Nanobody variants against a Colwellia ribosomal subunit interface protein

The surface covered by the starting nanobody lies mainly along two helices of a ribosomal subunit interface protein from Colwellia, and it mixes hydrophobic side chains with polar and charged ones. All structures and binding effects described here are computed predictions, and none is a measurement.

Target sequence, possibly a single domain: MMVTTTFRHKTQDYQLKSYVNKIVENLTFYTDLINCIQVTFETDSCRKGNAKYGCHISIHLLGKKNIDIKVISNYARDAFDLAFNQLSNRLKNSVRHKKIADHS

Starting nanobody: QVQLVESGGGLVQAGGTLKLSCAASGSSIIRYEMAWYRQAPGKQRELVASILFDIMTKYADSVKGRFTISKDNAENTLYLRMNSLKPEDTAVYYCKATDLSYPPDVDYWGQGTQVTVSS

In silico complex, binder last:
């Protein structure tokens, strides 16, 4: 499984990148069908209101339709957490998983 | 920042079923690793089960196949369904939330709920 985390602005957040990598690594215990995951962070200071951060998670599944989830929030970590929660729900509902081995 | 309140404990006969709840307030449980721990009299507190983002679950060997951890993010509540209960499951059960965002990890604990399994 290949994981990339990209910040579209010039500002890198290495703490957030480390958090993302820690969380995404856990998917390998859930399924072997994931080819790659791309996590992209955007900042938009020109946006109306308080939402300033976008997180786009793109997951490429072997033999299945790709999943793309984008969430906007006031904080980049919250955008990621919400996006990853949606991804987890879609994976739970659409792939056969290794749950029996993790549950035993 | 998060407050946790356990409920659903009680007295049950061996072989019975019980469902524990942990209601969270002050913050969404989406961002936490949620867990159940238990402590029997005279013993150390031990991990029973943990869940991260609905799909990444762990169980103690002693409860595998009998207990199921789950959560409802909309209700901000963690659950433990306990089937085939044994007297050795008698303990105070604690809900824990761990913020993994920034080391060191920050733990939040509930006050616990008593589970007693009679023979």
């Amino acid at each position: 499984m290949m994981v990339t985390t990209t910040f579209r602005h010039k500002t890198q957040d290495y703490q957030l990148k480390s958090y993302v990598n820690k969380i995404v690594e856990n998917l390998t215990f859930y399924t072997d069908l994931i080819n790659c995951i791309q996590v992209t962070f955007e900042t938009d200071s020109c946006r109306k209101g308080n939402a300033k951060y976008g997180c786009h998670i793109s997951i490429h599944l072997l033999g299945k339709k790709n999943i793309d989830i984008k969430v906007i929030s006031n904080y980049a970590r919250d955008a990621f957490d919400l996006a990853f929660n949606q991804l987890s729900n879609r994976l739970k509902n659409s792939v056969r998983h290794k749950k029996i081995a993790d549950h035993s | 920042q998060v407050q946790l309140v356990e409920s659903g404990g009680g007295l049950v006969q061996a072989g019975g079923t019980l469902k524990l709840s942990c209601a969270a307030s002050g913050s969404s449980i989406i961002r936490y690793e949620m867990a159940w721990y238990r402590q029997a009299p005279g013993k150390q507190r031990e991990l029973v089960a943990s869940i991260l983002f609905d799909i990444m679950t762990k169980y103690a060997d002693s409860v595998k196949g009998r207990f199921t951890i789950s959560k409802d993010n909309a209700e901000n509540t963690l659950y433990l369904r306990m089937n085939s209960l044994k007297p050795e499951d008698t303990a105070v059960y604690y809900c824990k939330a761990t913020d993994l965002s920034y080391p060191p990890d920050v733990d939040y604990w509930g006050q616990g709920t008593q589970v007693t399994v009679s023979s």

Numbering is sequential along each chain and follows no antibody scheme. All mutations are in the binder. Each variant is built on and compared with the current lead, initially the starting nanobody, and its mutations are kept only if it becomes the new lead.

The D54T/Y59D change in CDR2 leaves predicted affinity about the same. Binder D54 only grazes target N85, N89 and K92, whereas threonine forms a hydrogen bond to N89. Position 59 stays at the margin of target D102. The new bond brings no evident net benefit.

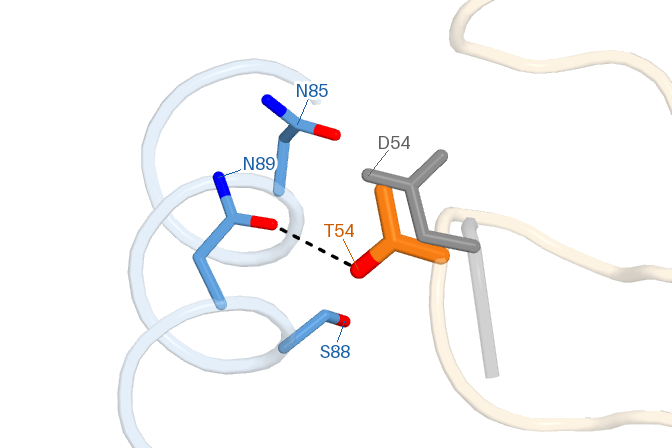
Binder D54T is shown with target N85, S88 and N89, with the old side chain gray, the new one orange and target residues blue. The close-ups each come from a single predicted structure, whose polar contacts are dashed; the discussion ignores those that don't recur across predictions.

I55V/Y102M is likely a poorer binder than the current lead. In the lead, CDR2 residue I55 rests against target Y30, S88 and K92, and CDR3 residue Y102 against target Q15. The variant cannot be placed reliably, and either mutation could be responsible.

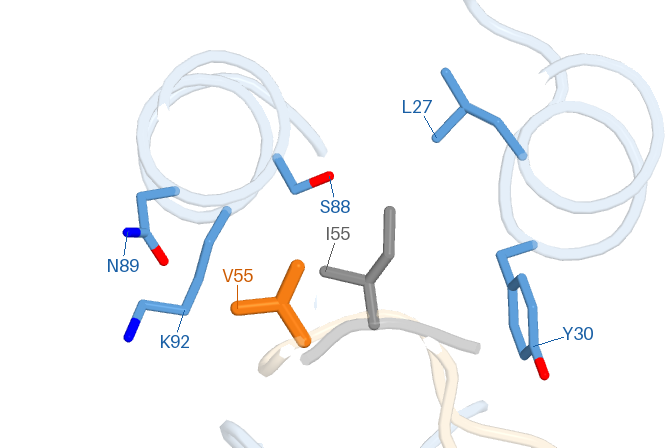
Binder I55V is shown with target L27, Y30, S88, N89 and K92.

Introducing I55V alone gives looser predicted binding. No reliable complex emerges, so this mutation suffices for a loss. Valine is one carbon shorter than isoleucine and probably fills the space between target Y30 and the hydrocarbon stem of K92 less well.

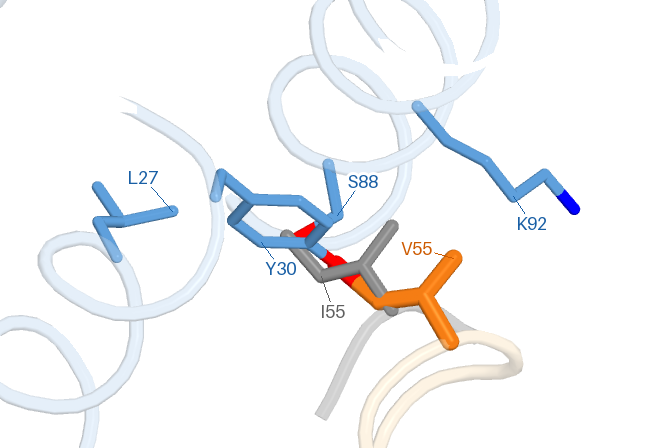
Binder I55V is shown among target L27, Y30, S88 and K92.

The R31S/F53Y/D54G change decreases predicted affinity. In the lead, CDR1 residue R31 forms a salt bridge with target D78, and binder F53 lies against target I23, D81, F84 and N85. Serine gives up the charge, tyrosine adds a hydroxyl and glycine makes the loop more flexible. The binding mode becomes uncertain, and these effects cannot be separated.

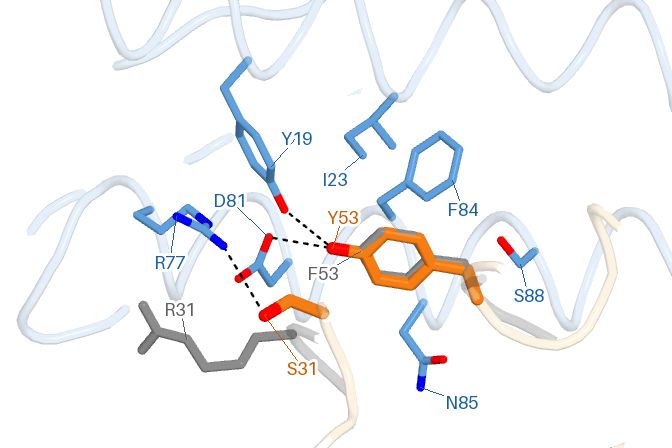
Binder F53Y and R31S are shown with target Y19, I23, R77, D81, F84, N85 and S88.

I55L is likely on par with the current lead. Leucine retains the contacts with target Y30, S88 and K92. Together with the valine result, this suggests that hydrophobic volume and reach matter more here than the position of the branch.

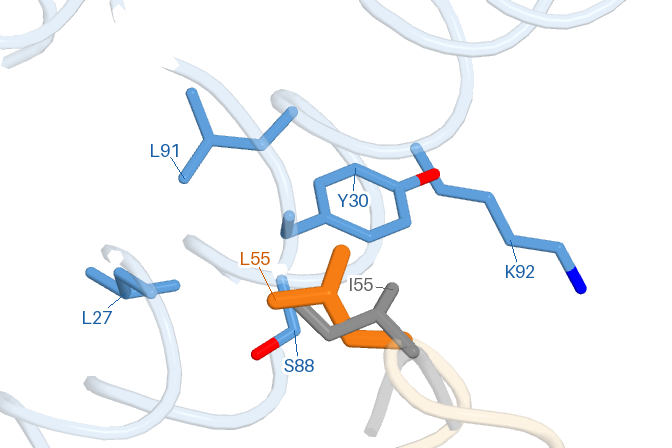
Binder I55L is shown with target L27, Y30, S88, L91 and K92.

With D54S/M56S/L100F, the model predicts looser binding. In the lead, binder M56 contacts target N26 and F84, while binder D54 and L100 are peripheral, the latter skimming target Y19 and K22. Replacing methionine with a small polar residue may cost hydrophobic contact, but no mutation is isolated and the variant has no dependable placement.

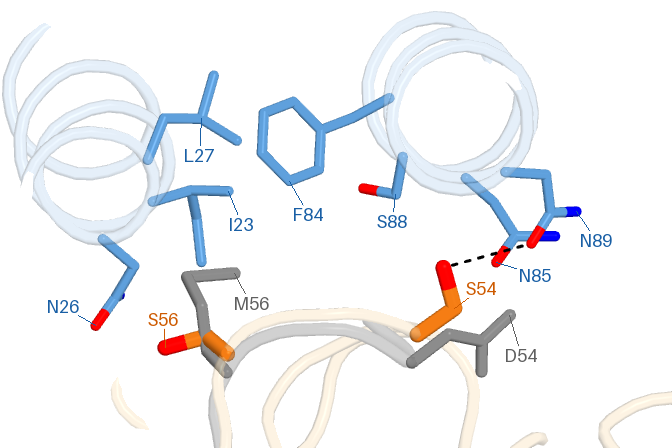
Binder D54S and M56S are shown with target I23, N26, L27, F84, N85, S88 and N89.

The D54F/I55T change lowers predicted affinity. It puts a large ring beside polar target N85 and N89, and a shorter, polar residue where binder I55 meets target Y30. The complex is poorly defined. A cost from threonine would fit the valine result, although phenylalanine may also contribute.

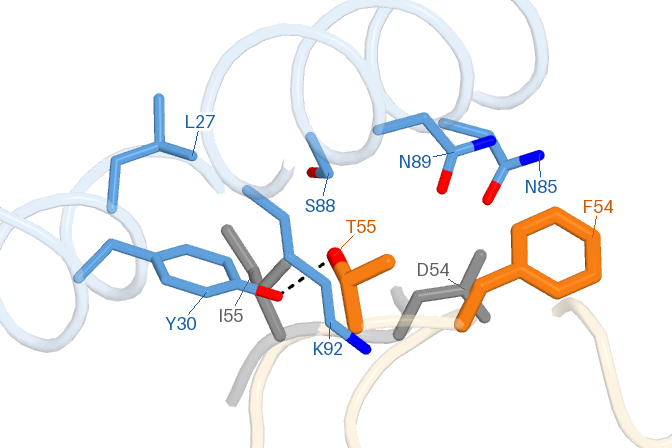
Binder I55T and D54F are shown with target L27, Y30, N85, S88, N89 and K92.

R31D is likely a weaker binder than the current lead. Binder R31 pairs with target D78, despite also lying against the like-charged R77. With aspartate, no reliable placement is found. The reversal probably turns attraction into repulsion near target D78 and D81, a cost that the nearby R77 does not offset.

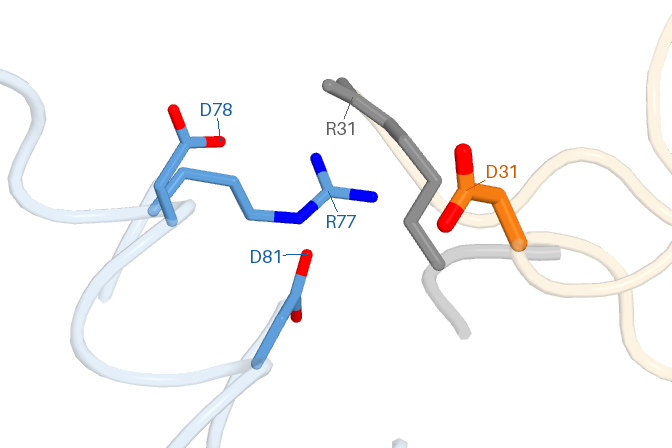
Binder R31D is shown with target R77, D78 and D81.

Introducing T57I/Y59F/P104E gives tighter predicted binding, and this variant becomes the lead. CDR2 position 57 goes from no stable contact to a light one with target I100, F59 remains marginal to target D102, and CDR3 position 104 stays out of steady contact. Binder Y102 trades its contact with target Q15 for a backbone hydrogen bond to K22. These small shifts do not clearly explain the gain or assign it to one mutation.

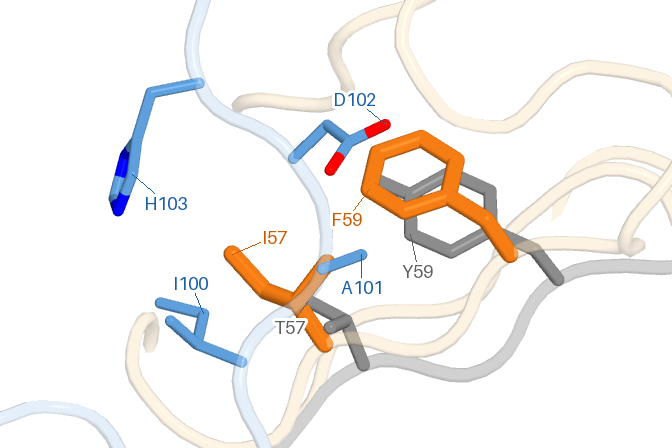
Binder T57I and Y59F are shown with target I100, A101, D102 and H103.

The L100Y change in CDR3 increases predicted affinity and is carried forward. Leucine in the current lead contacts target Y19, whereas tyrosine lies against I23, and both make a backbone hydrogen bond to K22. Binder R31 gains a salt bridge with target D81, and binder S101 settles against target R77. The larger ring may seat both loops better on the helices.

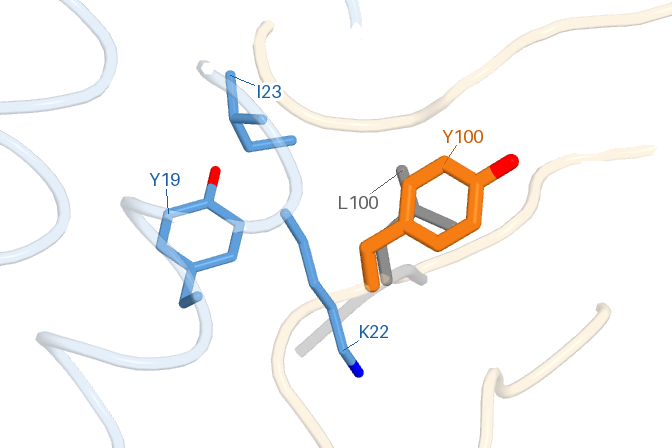
Binder L100Y is shown with target Y19, K22 and I23.

D54K/I55W is likely a far poorer binder than the current lead. Lysine brings positive charge near target K92, and tryptophan may be too bulky for the site that binder I55 occupies against target Y30 and S88. Neither explanation can be checked, because the variant cannot be positioned reliably.

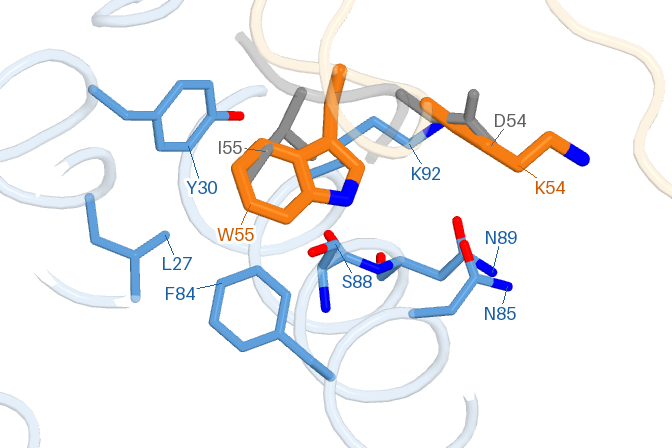
Binder I55W and D54K, laid onto the earlier design's pose, are shown with target L27, Y30, F84, N85, S88, N89 and K92.

With I30T/L52Y/I55V, predicted binding is much looser. In the lead, binder I30 in CDR1 contacts target N85, and binder L52 in CDR2 contacts target N26. The variant adds polarity at the first site and bulk at the second, and its binding mode is unresolved. I55V is already unfavorable alone in the starting design, so the roles of the other two remain unclear.

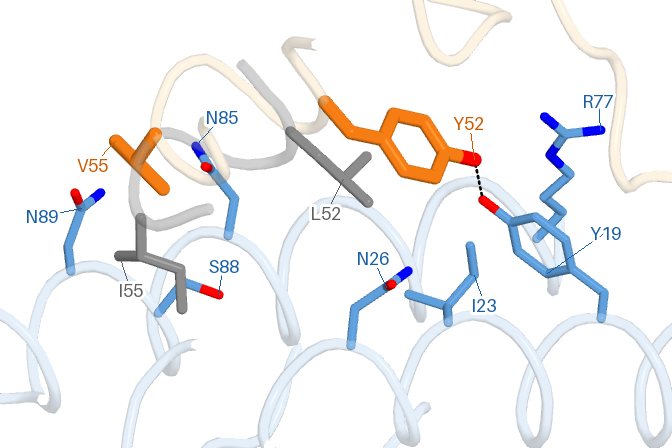
Binder I55V and L52Y are shown with target Y19, I23, N26, R77, N85, S88 and N89.

The I30V/F53P/I57K change sharply decreases predicted affinity and yields no dependable complex. Proline removes the binder ring that spans target I23, D81, F84 and N85, and it constrains the CDR2 backbone. This is a plausible cause, but shortening binder I30 beside target N85 or adding charge at position 57, which has no steady contact in this lead, may also matter.

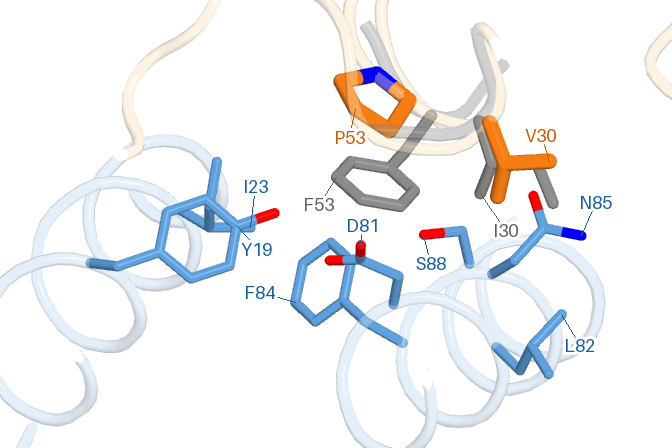
Binder F53P and I30V, laid onto the earlier design's pose, are shown with target Y19, I23, D81, L82, F84, N85 and S88.

R31L/M56I/P103V likely binds far more weakly than the current lead. In the lead, binder R31 lies against target Y19 and pairs with D81, binder M56 contacts target N26 and L27, and binder P103 skims target Q15 and K22. Leucine cannot form the salt bridge, but the uncertain placement leaves each mutation's share unknown.

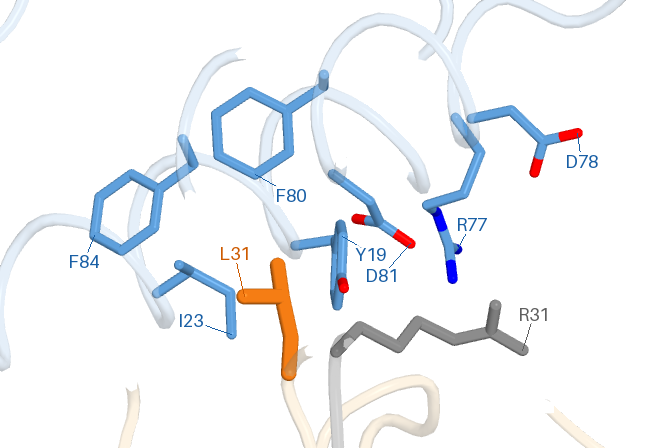
Binder R31L is shown with target Y19, I23, R77, D78, F80, D81 and F84.

Introducing M56I alone gives tighter predicted binding, making this the new lead. Isoleucine keeps the contact with target N26 and loses that with L27, while binder D54 gains a backbone hydrogen bond to target K92. The benefit may come from a small adjustment of CDR2. The preceding loss therefore probably involves R31L or P103V.

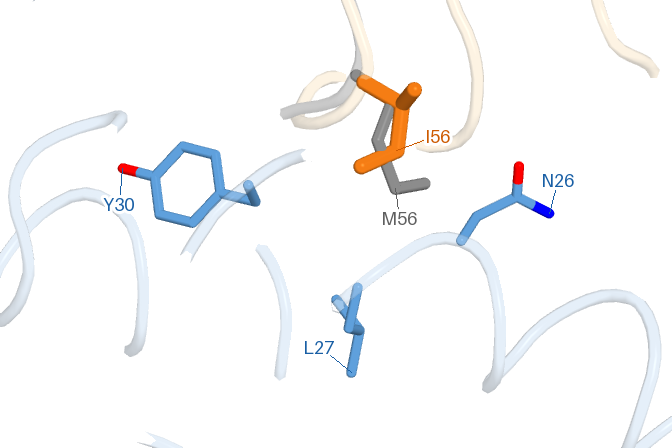
Binder M56I is shown with target N26, L27 and Y30.

The Y102H change does not appreciably alter predicted affinity. Binder Y102 makes a backbone hydrogen bond to target K22, which histidine only brushes. Neither that bond nor the tyrosine ring appears essential.

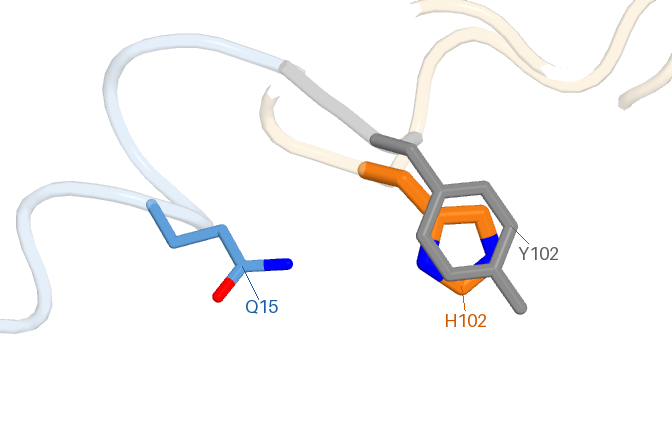
Binder Y102H is shown with target Q15.

F53Y is likely comparable to the current lead. The ring stays against target I23, F84 and N85, loses D81 and gains a backbone hydrogen bond to S88. Binder D54 loses its bond to target K92, and binder I55 its contact with target L91. Gains and losses may cancel, and either aromatic residue seems acceptable in this background.

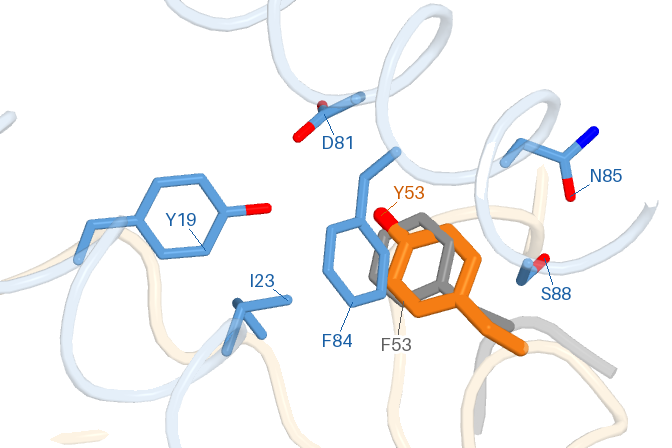
Binder F53Y is shown with target Y19, I23, D81, F84, N85 and S88.

With D54N/I56M, the model predicts tighter binding, and the variant becomes the lead. Binder N54 loses the backbone bond to target K92, while the restored methionine extends from target N26 to L27, Y30 and F84. Binder F53 gains a backbone hydrogen bond to target S88, and binder K58 meets target Y30, as binder L52 and I55 leave target N26 and Y30, respectively. Since isoleucine outperforms methionine alongside D54, the gain probably depends on N54, alone or together with M56.

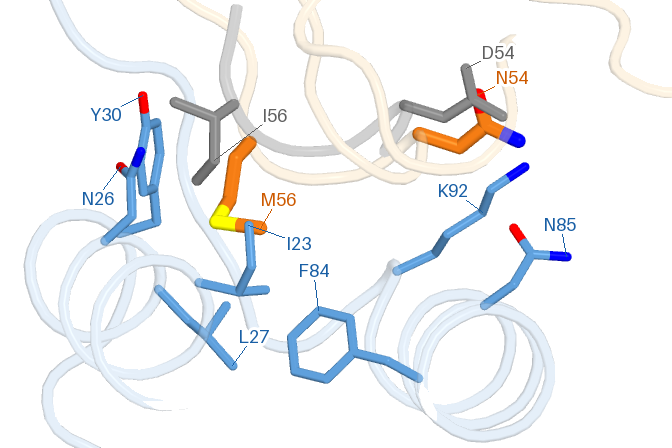
Binder I56M and D54N are shown with target I23, N26, L27, Y30, F84, N85 and K92.

The I30T/S101N change greatly reduces predicted affinity. In the lead, binder I30 contacts target D81 and N85, while binder S101 fits against target Y19 and R77 and makes a backbone hydrogen bond to Q15. Threonine reduces hydrophobic surface and asparagine may crowd its site, but without a credible complex the cause remains open.

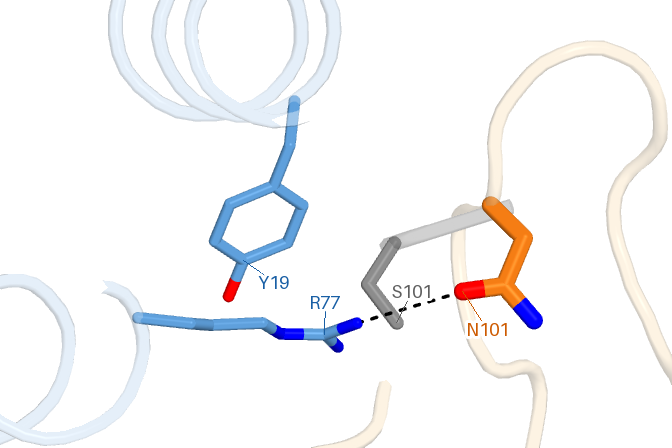
Binder S101N is shown with target Y19 and R77.

The best design overall carries D54N/T57I/Y59F/L100Y/P104E. It is predicted to bind far better than the starting nanobody, with a confidently modelled interface.

Final nanobody: QVQLVESGGGLVQAGGTLKLSCAASGSSIIRYEMAWYRQAPGKQRELVASILFNIMIKFADSVKGRFTISKDNAENTLYLRMNSLKPEDTAVYYCKATDYSYPEDVDYWGQGTQVTVSS

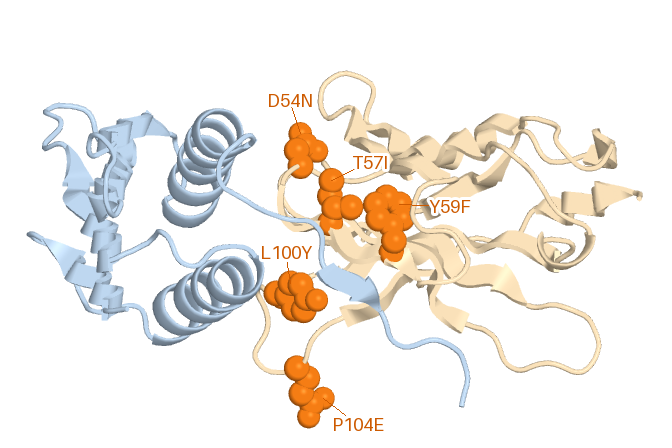
The whole final complex is shown with the target pale blue, the binder pale orange and the side chains that differ from the start as orange spheres.

Against this target, the predictions favor a hydrophobic CDR2 lying across the two helices. Binder position 53 suits phenylalanine or tyrosine against target I23 and F84. Position 55 suits isoleucine or leucine, and the final isoleucine reaches target L27, L91, K92 and V95. Position 56 does well with isoleucine alongside D54, and better with methionine alongside N54. In the final model, binder I57 pairs backbone to backbone with target K98, and binder F59 with target K98 and I100, although these bonds are not tested separately.

In the other loops, the predictions favor arginine at binder position 31, near target D78 and D81, and tyrosine at position 100, against target Y19 and I23. Binder position 102 tolerates histidine. The clearest things to avoid are a negative charge at binder position 31 and shortening position 55 to valine. Removing the ring at 53, placing tryptophan at 55 and replacing binder I30 or S101 also warrant caution, though their predicted losses come only from combined mutations.